Mutating a nanobody against a TusA family sulfurtransferase

The target is a sulfurtransferase TusA family protein from Aeromonadales: METLDARGWRCPMPLLKVKLWLKSAAAGQQLRLTIDDAGSRQDIPNYLANTAQPFQVVEDHDTHLILVLAKSPKE

The starting nanobody, numbered sequentially along its chain, is: EVQLVESGGGVVQPGRSLRLSCAASGFTFRLYEMHWVRQAPGKGLEWIGNIFYRGFANYNPSLKSLVTISRDDSTNTLYLQMNSLRAEDTAIYYCARLYFYPSGTGLEFDYWGKGTLVTVSS

The two are predicted to dock like this:
Amino acid sequence: METLDARGWRCPMPLLKVKLWLKSAAAGQQLRLTIDDAGSRQDIPNYLANTAQPFQVVEDHDTHLILVLAKSPKE
Amino acid sequence: EVQLVESGGGVVQPGRSLRLSCAASGFTFRLYEMHWVRQAPGKGLEWIGNIFYRGFANYNPSLKSLVTISRDDSTNTLYLQMNSLRAEDTAIYYCARLYFYPSGTGLEFDYWGKGTLVTVSS
């Protein structure tokens, strides 16, 4: 499973990276993402939900968020 | 121990509204995507909708105008609001937890409640 530690990145950079990853990822491919920027912690789950991309929050800590997202198996 | 317990079912008249609850325990409820599914007598499972971390919900398009899913993470409770109930809404209603298996493309409902029966009858 691919991992990305984006702690220290500022909005919108983590979301842009997620969008790029989703564009190039194969169906069912997964990414484990760590983020700490307050804007990104809100925007990324909202984006994934609104675009019907599956994700699971692994950890929601005061200092960071860890989630696993998957490229939807269907277009 | 993960447990999901549905409640709020019963006999209701057509046109009425009903709110179902799903009490969750044994896991960190607020982090999990939760689903509602129903099974009418003699039919297969019908997906009603889901609700993501922090409360975004999606619905079966055929039911979207009739149902609302919500969650209260402070009480570990999932809700299904159903409006304008009809005889075809008679079913056992289940809540389920979505789980990501680490290998492959495995998404699965790993825990289900026992269900709550809703009967819409005059």

All structures and binding effects described here are inferred by computation, and none has been measured.

The first candidate carries Tyr101Arg in the binder's CDR3, where the tyrosine only grazes target Gln30. Predicted binding is unchanged. Arginine makes the same marginal contact, which suggests that this side chain contributes little. The starting sequence remains the working design, which is replaced only when a candidate improves on it.

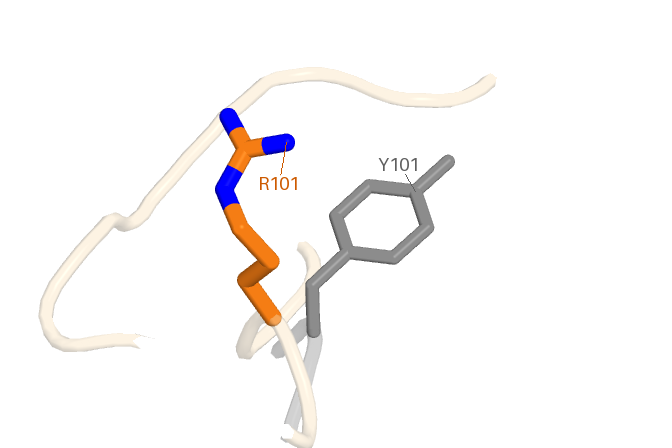
Tyr101Arg is shown with the old side chain gray and the new one orange; target residues, blue in other close-ups, are too distant to be drawn. Throughout, dashed lines are the polar contacts of just the one model drawn; the discussion ignores those that don't recur across predictions.

Phe52Leu + Pro102Asp changes a CDR2 ring that rests on target Ala49 and Phe55, along with a CDR3 proline at the fringe of target Gln30. This candidate is predicted to bind more weakly. It yields no reliable bound structure, so the new contacts are unknown. Leucine may cover the hydrophobic patch less well, or the loop may miss the stiffness of proline.

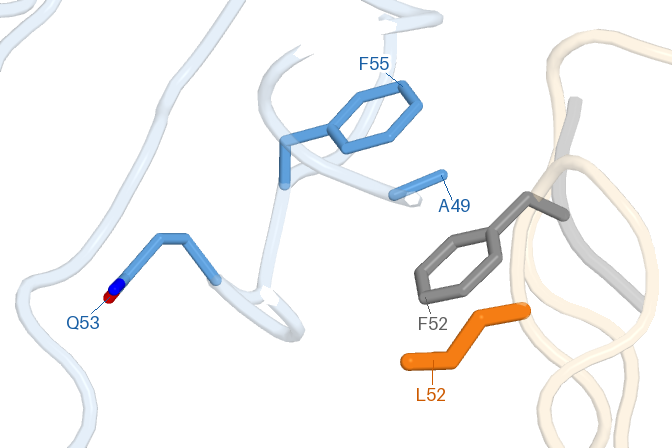
Phe52Leu is shown with target Ala49, Gln53 and Phe55.

Phe56Gln replaces a CDR2 ring lying against Ala49 and Asn50 on a target helix. The mutation is predicted to be harmless, but is not kept. Glutamine retains both contacts and hydrogen-bonds to Asn50, while binder Arg30 loses its packing against target Asp60. The gain and loss may cancel.

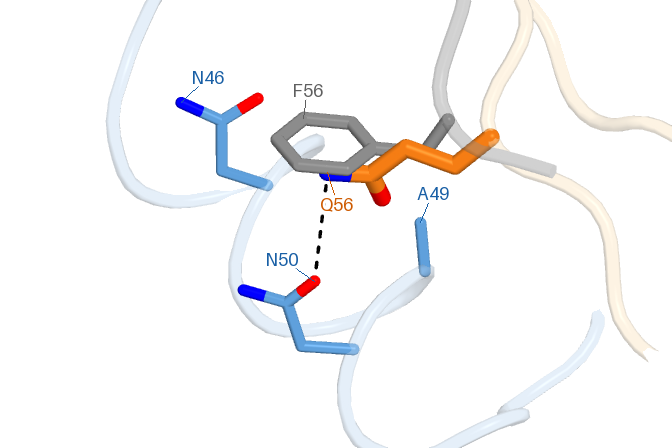
Phe56Gln appears beside target Asn46, Ala49 and Asn50.

Asn58Arg, also in CDR2, lengthens a residue that just reaches target Ala49. It leaves predicted binding unchanged and is set aside. The arginine settles against target Ala52, a contact that apparently adds little.

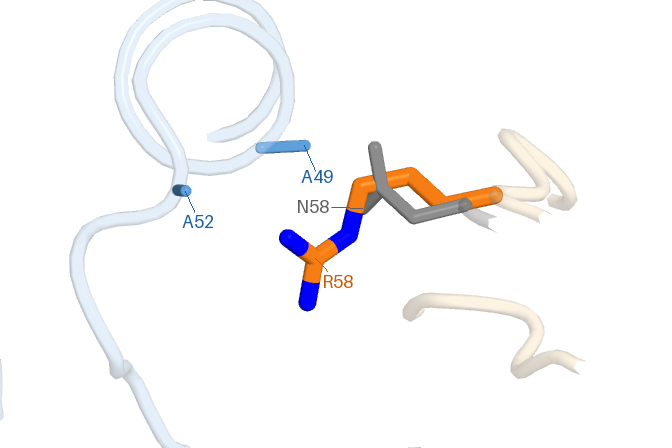
Asn58Arg is drawn with target Ala49 and Ala52.

Arg30Lys alters a CDR1 residue that lies against target Asp60 and forms a salt bridge with it. The exchange is expected to reduce affinity, and the binder can no longer be placed with confidence. Since lysine keeps the positive charge, the likely difference is arginine's longer reach or its flat guanidinium group, which pairs well with a carboxylate.

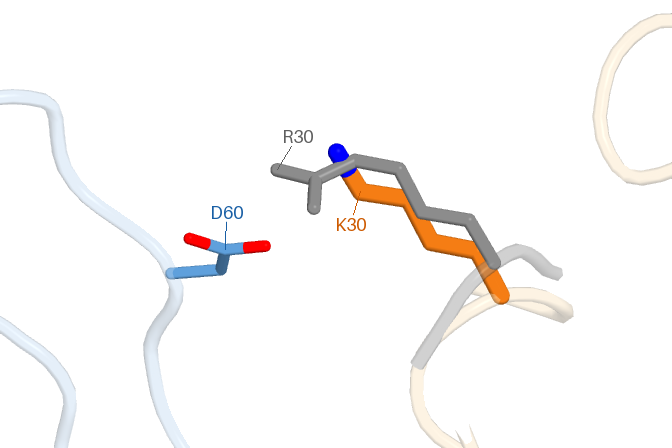
Arg30Lys is shown with target Asp60.

Leu31Val + Tyr32His changes the next two CDR1 residues. Leu31 contacts target Val57 and hydrogen-bonds through its backbone to target Gln56, against which Tyr32 also rests. Predicted binding is reduced, and no dependable structure emerges. Both replacements are smaller and may cover this target strand less well, though their effects cannot be separated.

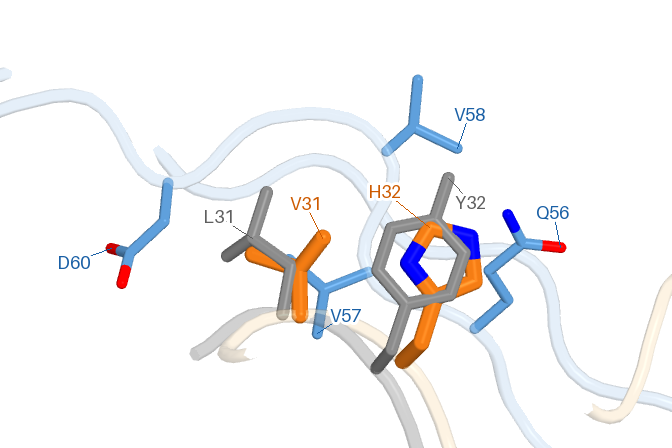
Leu31Val + Tyr32His appears with target Gln56, Val57, Val58 and Asp60.

Leu31Tyr + Leu107Phe replaces two binder leucines, the one beside target Gln56 and Val57 and one in CDR3 that touches target Pro54. The candidate is predicted to bind much more tightly and becomes the working design. Tyr31 lies along the target strand from Val57 to Asp60, making a backbone-to-backbone hydrogen bond with Val57 and another bond to the backbone of Asp60. Phe107 spans target Pro54, Ala70 and Pro73.

Elsewhere, binder Tyr32 gains a hydrogen bond to target Gln56, and target Gln30 gains a contact with binder Phe100 and a backbone pairing with binder Gly104. The larger rings probably cover surface that the leucines cannot reach and help seat both loops, but the credit belongs to the pair.

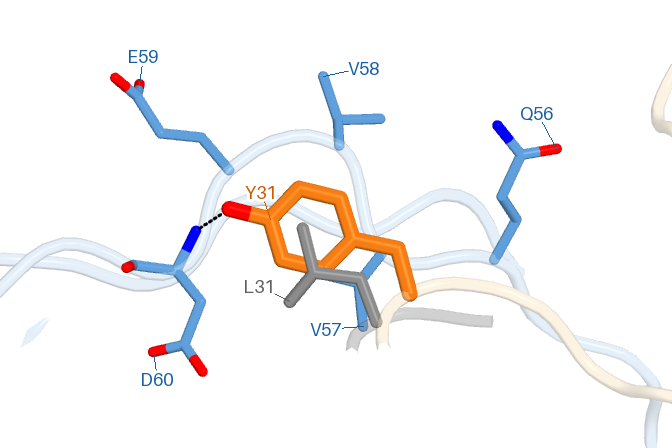
Leu31Tyr is shown along target residues Gln56 to Asp60.

Gly104Pro + Phe107Leu alters the CDR3 glycine paired with target Gln30 and the ring over target Pro54, Ala70 and Pro73. Together they are predicted to be harmful. Pro104 has no stable contact with the target, and Leu107 reaches only Pro54. Other contacts shift, with the backbone of binder Tyr101 leaving target Gln30 for Gln56. Proline's lack of a backbone NH and leucine's smaller surface could both contribute.

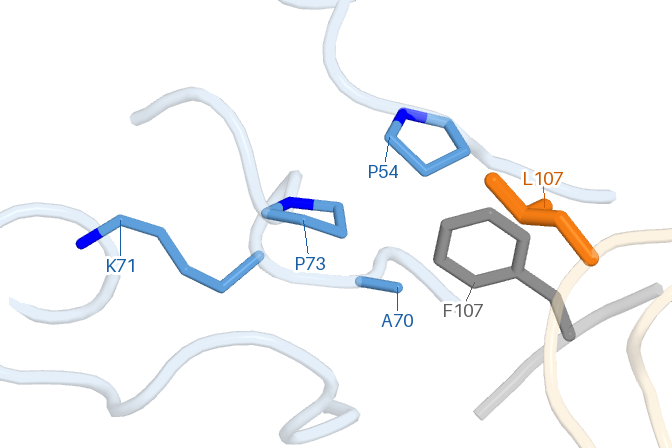
Phe107Leu is drawn with target Pro54, Ala70, Lys71 and Pro73.

Tyr31Ile + Phe107Leu puts aliphatic side chains in place of the ring along target Val57 to Asp60 and the ring over target Pro54, Ala70 and Pro73. Predicted binding is greatly reduced, with no trustworthy placement of the binder. This supports the inference that one or both rings supply a fit that hydrophobicity alone does not.

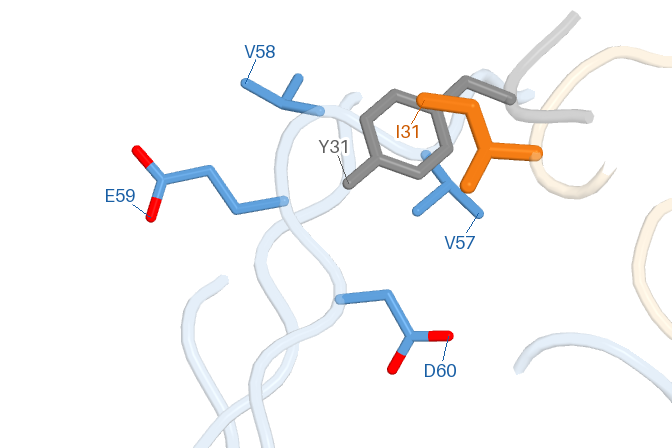
Tyr31Ile appears with target Val57, Val58, Glu59 and Asp60.

Arg54Val + Phe107Tyr replaces a CDR2 arginine bonded to the backbone of target Arg41 and adds a hydroxyl to the ring on target Pro54, Ala70 and Pro73. The pair is expected to reduce affinity. Val54 touches target Pro45 but cannot make the hydrogen bond, while Tyr107 keeps Pro54 and Ala70 and loses Pro73. The cost may lie in the missing bond or in bringing a polar group to a nonpolar patch.

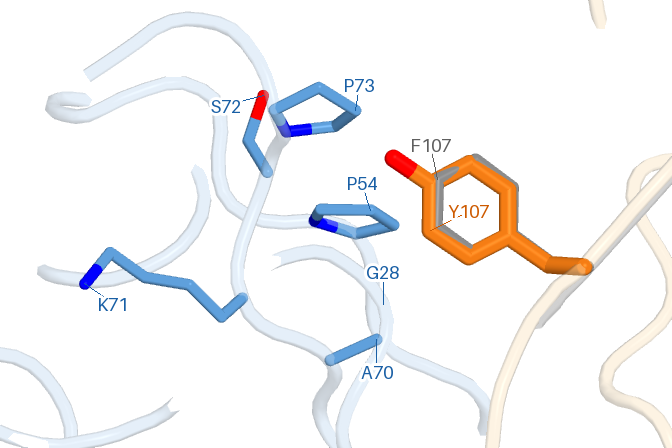
Phe107Tyr is shown among target residues including Pro54, Ala70 and Pro73.

Arg54Gln + Phe56Ser changes two binder residues facing the target's helical surface, the first bonded to the Arg41 backbone and the second resting on Ala49 and Asn50. This candidate is predicted to bind more weakly. Both new side chains merely skim that surface, and binder Tyr32 loses its hydrogen bond to target Gln56. The shorter residues probably leave CDR2 with too little reach.

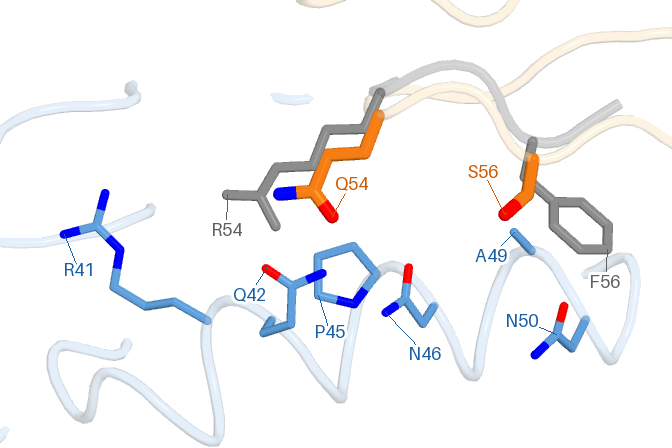
Arg54Gln + Phe56Ser is drawn with target Arg41, Gln42, Pro45, Asn46, Ala49 and Asn50.

Tyr101Ser + Gly104Tyr involves two CDR3 residues whose backbones hydrogen-bond to target Gln30. Predicted binding is reduced. Ser101 hardly reaches Gln30, and Tyr104 still bonds to it but no longer backbone to backbone. Binder Tyr31 also loses its backbone pairing with target Val57, Tyr32 its bond to target Gln56, and Phe100 its contact with target Leu69. A reshaped CDR3 seems to disturb the seating of CDR1 as well.

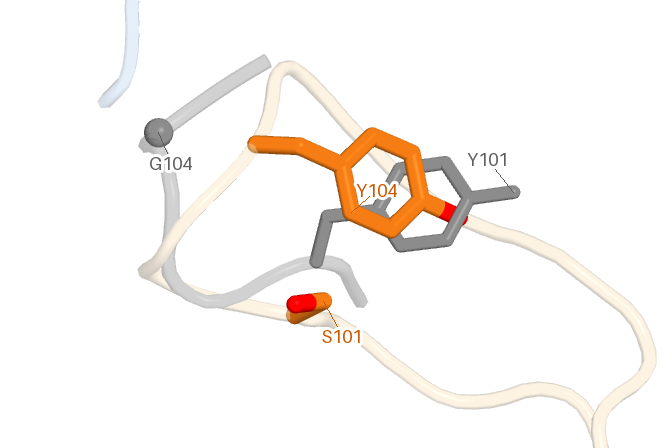
Tyr101Ser + Gly104Tyr is shown with the old binder laid onto the new pose and no target residue near enough to draw.

Leu98His + Phe100Met changes a CDR3 leucine at the edge of target Pro54 and a ring that contacts target Gln30, Pro54 to Gln56, and Val68 to Ala70. The combination is predicted to be harmful. His98 remains marginal, and Met100 keeps the nonpolar contacts but loses both glutamines. Binder Tyr31 and Tyr32 also give up some of their hold on the target strand. A flexible methionine may fill this site less well than a flat ring, although the histidine could share the blame.

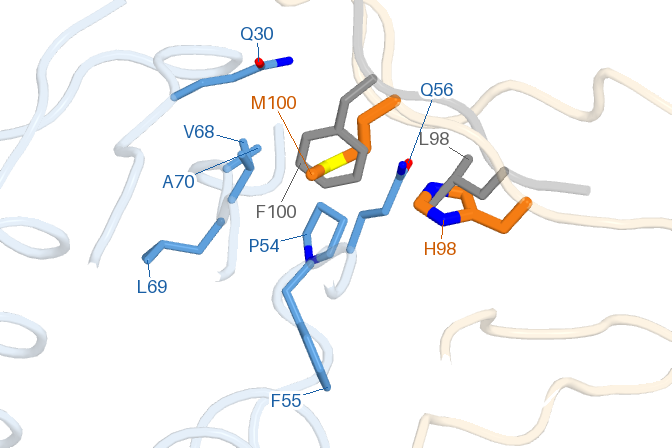
Leu98His + Phe100Met appears with target Gln30, Pro54 to Gln56, and Val68 to Ala70.

Phe56Tyr + Gly106His modifies the ring on target Ala49 and Asn50, together with a CDR3 glycine whose backbone bonds to target Gly28 and Gln30. It is expected to reduce affinity sharply. Tyr56 keeps its contacts and adds a hydrogen bond to Asn50, but His106 loses both of the glycine's bonds. Binder Tyr32, Phe100 and Tyr101 lose interactions too. The contacts point to position 106, where a side chain may keep the loop from approaching the target closely.

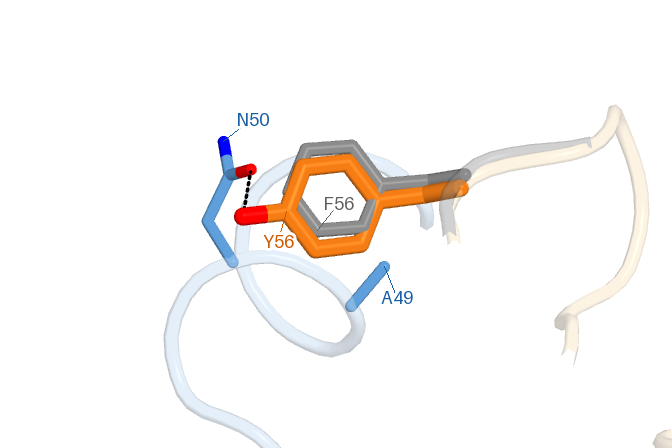
Phe56Tyr is shown with target Ala49 and Asn50.

Phe52Tyr + Tyr101Phe adds a hydroxyl to the ring on target Ala49 and Phe55 and removes one from a residue whose backbone bonds to target Gln30. Predicted binding is improved, and both mutations enter the working design. Tyr52 preserves its packing and gains a hydrogen bond to the backbone of target Gln53, while Phe101 keeps its bond to Gln30. The new bond is a plausible explanation, though neither mutation is tested alone.

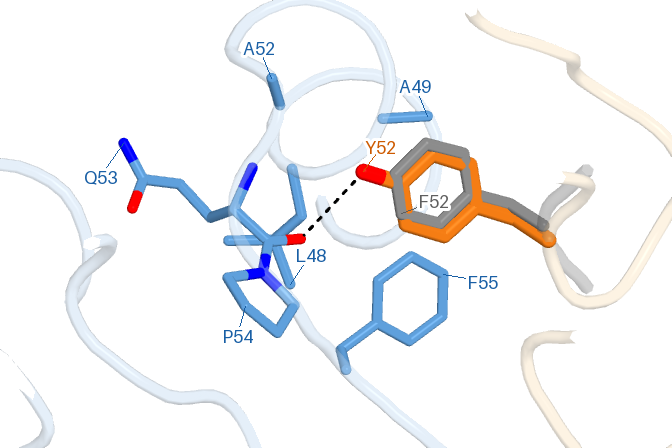
Phe52Tyr is drawn with target Leu48, Ala49 and Ala52 to Phe55.

Glu33Leu + Arg54Tyr replaces two charged binder side chains that hydrogen-bond to the target backbone, at Phe55 and Arg41 respectively. The candidate is predicted to bind far more weakly. Leu33 now rests on target Pro54 and Tyr54 on target Pro45, both bonds are gone, and binder Tyr31 loses contact with target Glu59. Nonpolar contact appears to be a poor substitute for satisfying these backbone groups.

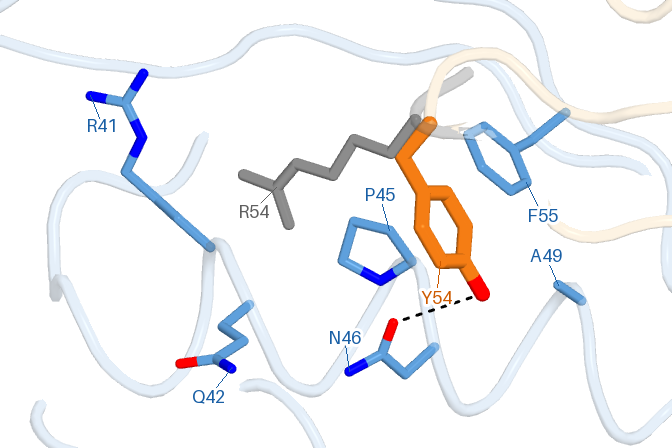
Arg54Tyr appears among target residues including Arg41, Pro45 and Phe55.

Phe56Tyr + Gly106Glu returns to the ring on target Ala49 and Asn50 and the glycine bonded to target Gly28 and Gln30. Predicted binding is reduced. Tyr56 again bonds to Asn50, and Glu106 keeps the Gln30 bond but loses Gly28. Binder Phe101 and Gly104 lose their bonds to Gln30, although the backbone of Phe100 gains one to target Gln56. Both replacements of Gly106 thus accompany a disrupted network, suggesting a need for glycine, but Phe56Tyr is present each time and cannot be cleared.

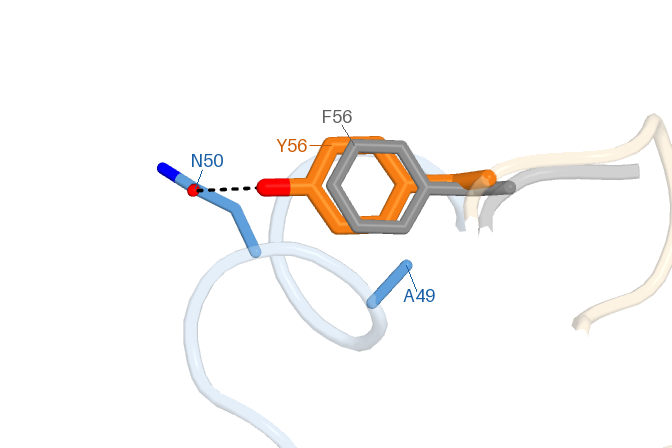
Phe56Tyr is drawn beside target Ala49 and Asn50.

Tyr32Arg changes a CDR1 residue that, in the current working design, simply leans on target Gln56. The mutation is expected to enhance affinity and is carried forward. Arg32 keeps the contact and hydrogen-bonds to Gln56. As the only mutation, it earns the credit, probably because its long, flexible side chain presents a donor to the glutamine's amide more readily than tyrosine does.

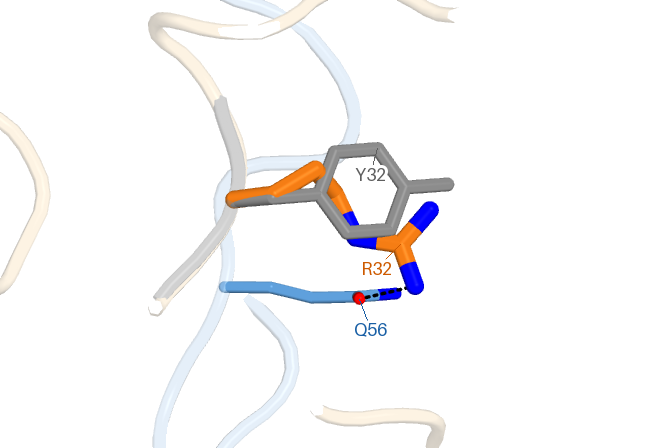
Tyr32Arg is shown with target Gln56.

Phe100His alters the CDR3 ring seated among target Gln30, Pro54 to Gln56, and Val68 to Ala70. It is predicted to be very harmful, and the complex can no longer be modelled reliably. Histidine is aromatic but smaller and more polar. Taken with the methionine candidate, this suggests that the site prefers a large hydrophobic ring.

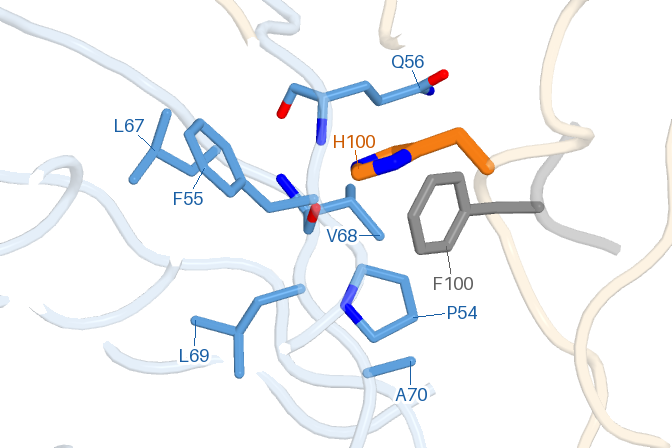
Phe100His is laid onto the earlier design's pose, with target Pro54 to Gln56 and Leu67 to Ala70.

The best design overall carries Leu31Tyr + Tyr32Arg + Phe52Tyr + Tyr101Phe + Leu107Phe. It is predicted to bind much more tightly than the starting nanobody, and its interface is modelled with confidence.

Its sequence is: EVQLVESGGGVVQPGRSLRLSCAASGFTFRYREMHWVRQAPGKGLEWIGNIYYRGFANYNPSLKSLVTISRDDSTNTLYLQMNSLRAEDTAIYYCARLYFFPSGTGFEFDYWGKGTLVTVSS

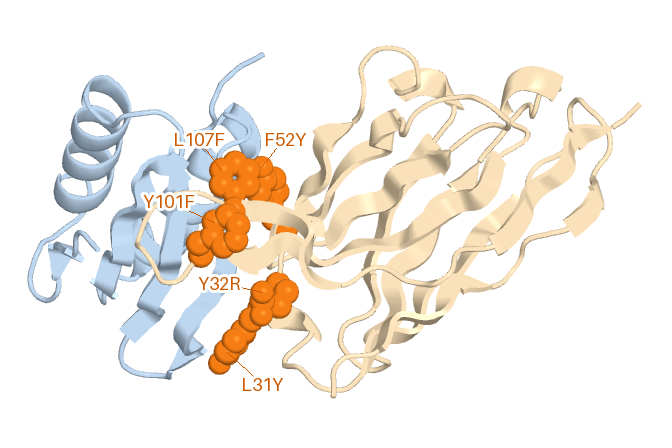
The final complex has the target in pale blue, the binder in pale orange and the side chains that differ from the start as orange spheres.

The predictions favor a binder that covers this target with aromatic rings while hydrogen-bonding to its backbone. In CDR3, they favor phenylalanine at 100 and 107 over the nonpolar surface around target Pro54 and Ala70, with glycines at 104 and 106 allowing backbone pairing with target Gln30 and Gly28. In CDR1, they favor arginine at 30 for target Asp60, tyrosine at 31 along target Val57 to Asp60, arginine at 32 for target Gln56, and glutamate at 33 for the backbone of target Phe55. In CDR2, tyrosine at 52 and arginine at 54 reach the target backbone at Gln53 and Arg41. The preferences at binder positions 30, 32 and 100 rest on single mutations, while the others are inferred from pairs.

The binder is predicted to tolerate glutamine at 56 and arginine at 58 or 101, without benefit. The predictions argue against shrinking the rings at 31, 52, 100 and 107, making the latter two more polar, replacing Arg30 with lysine, giving the CDR3 glycines side chains, or trading hydrogen bonds to the target backbone for nonpolar contact.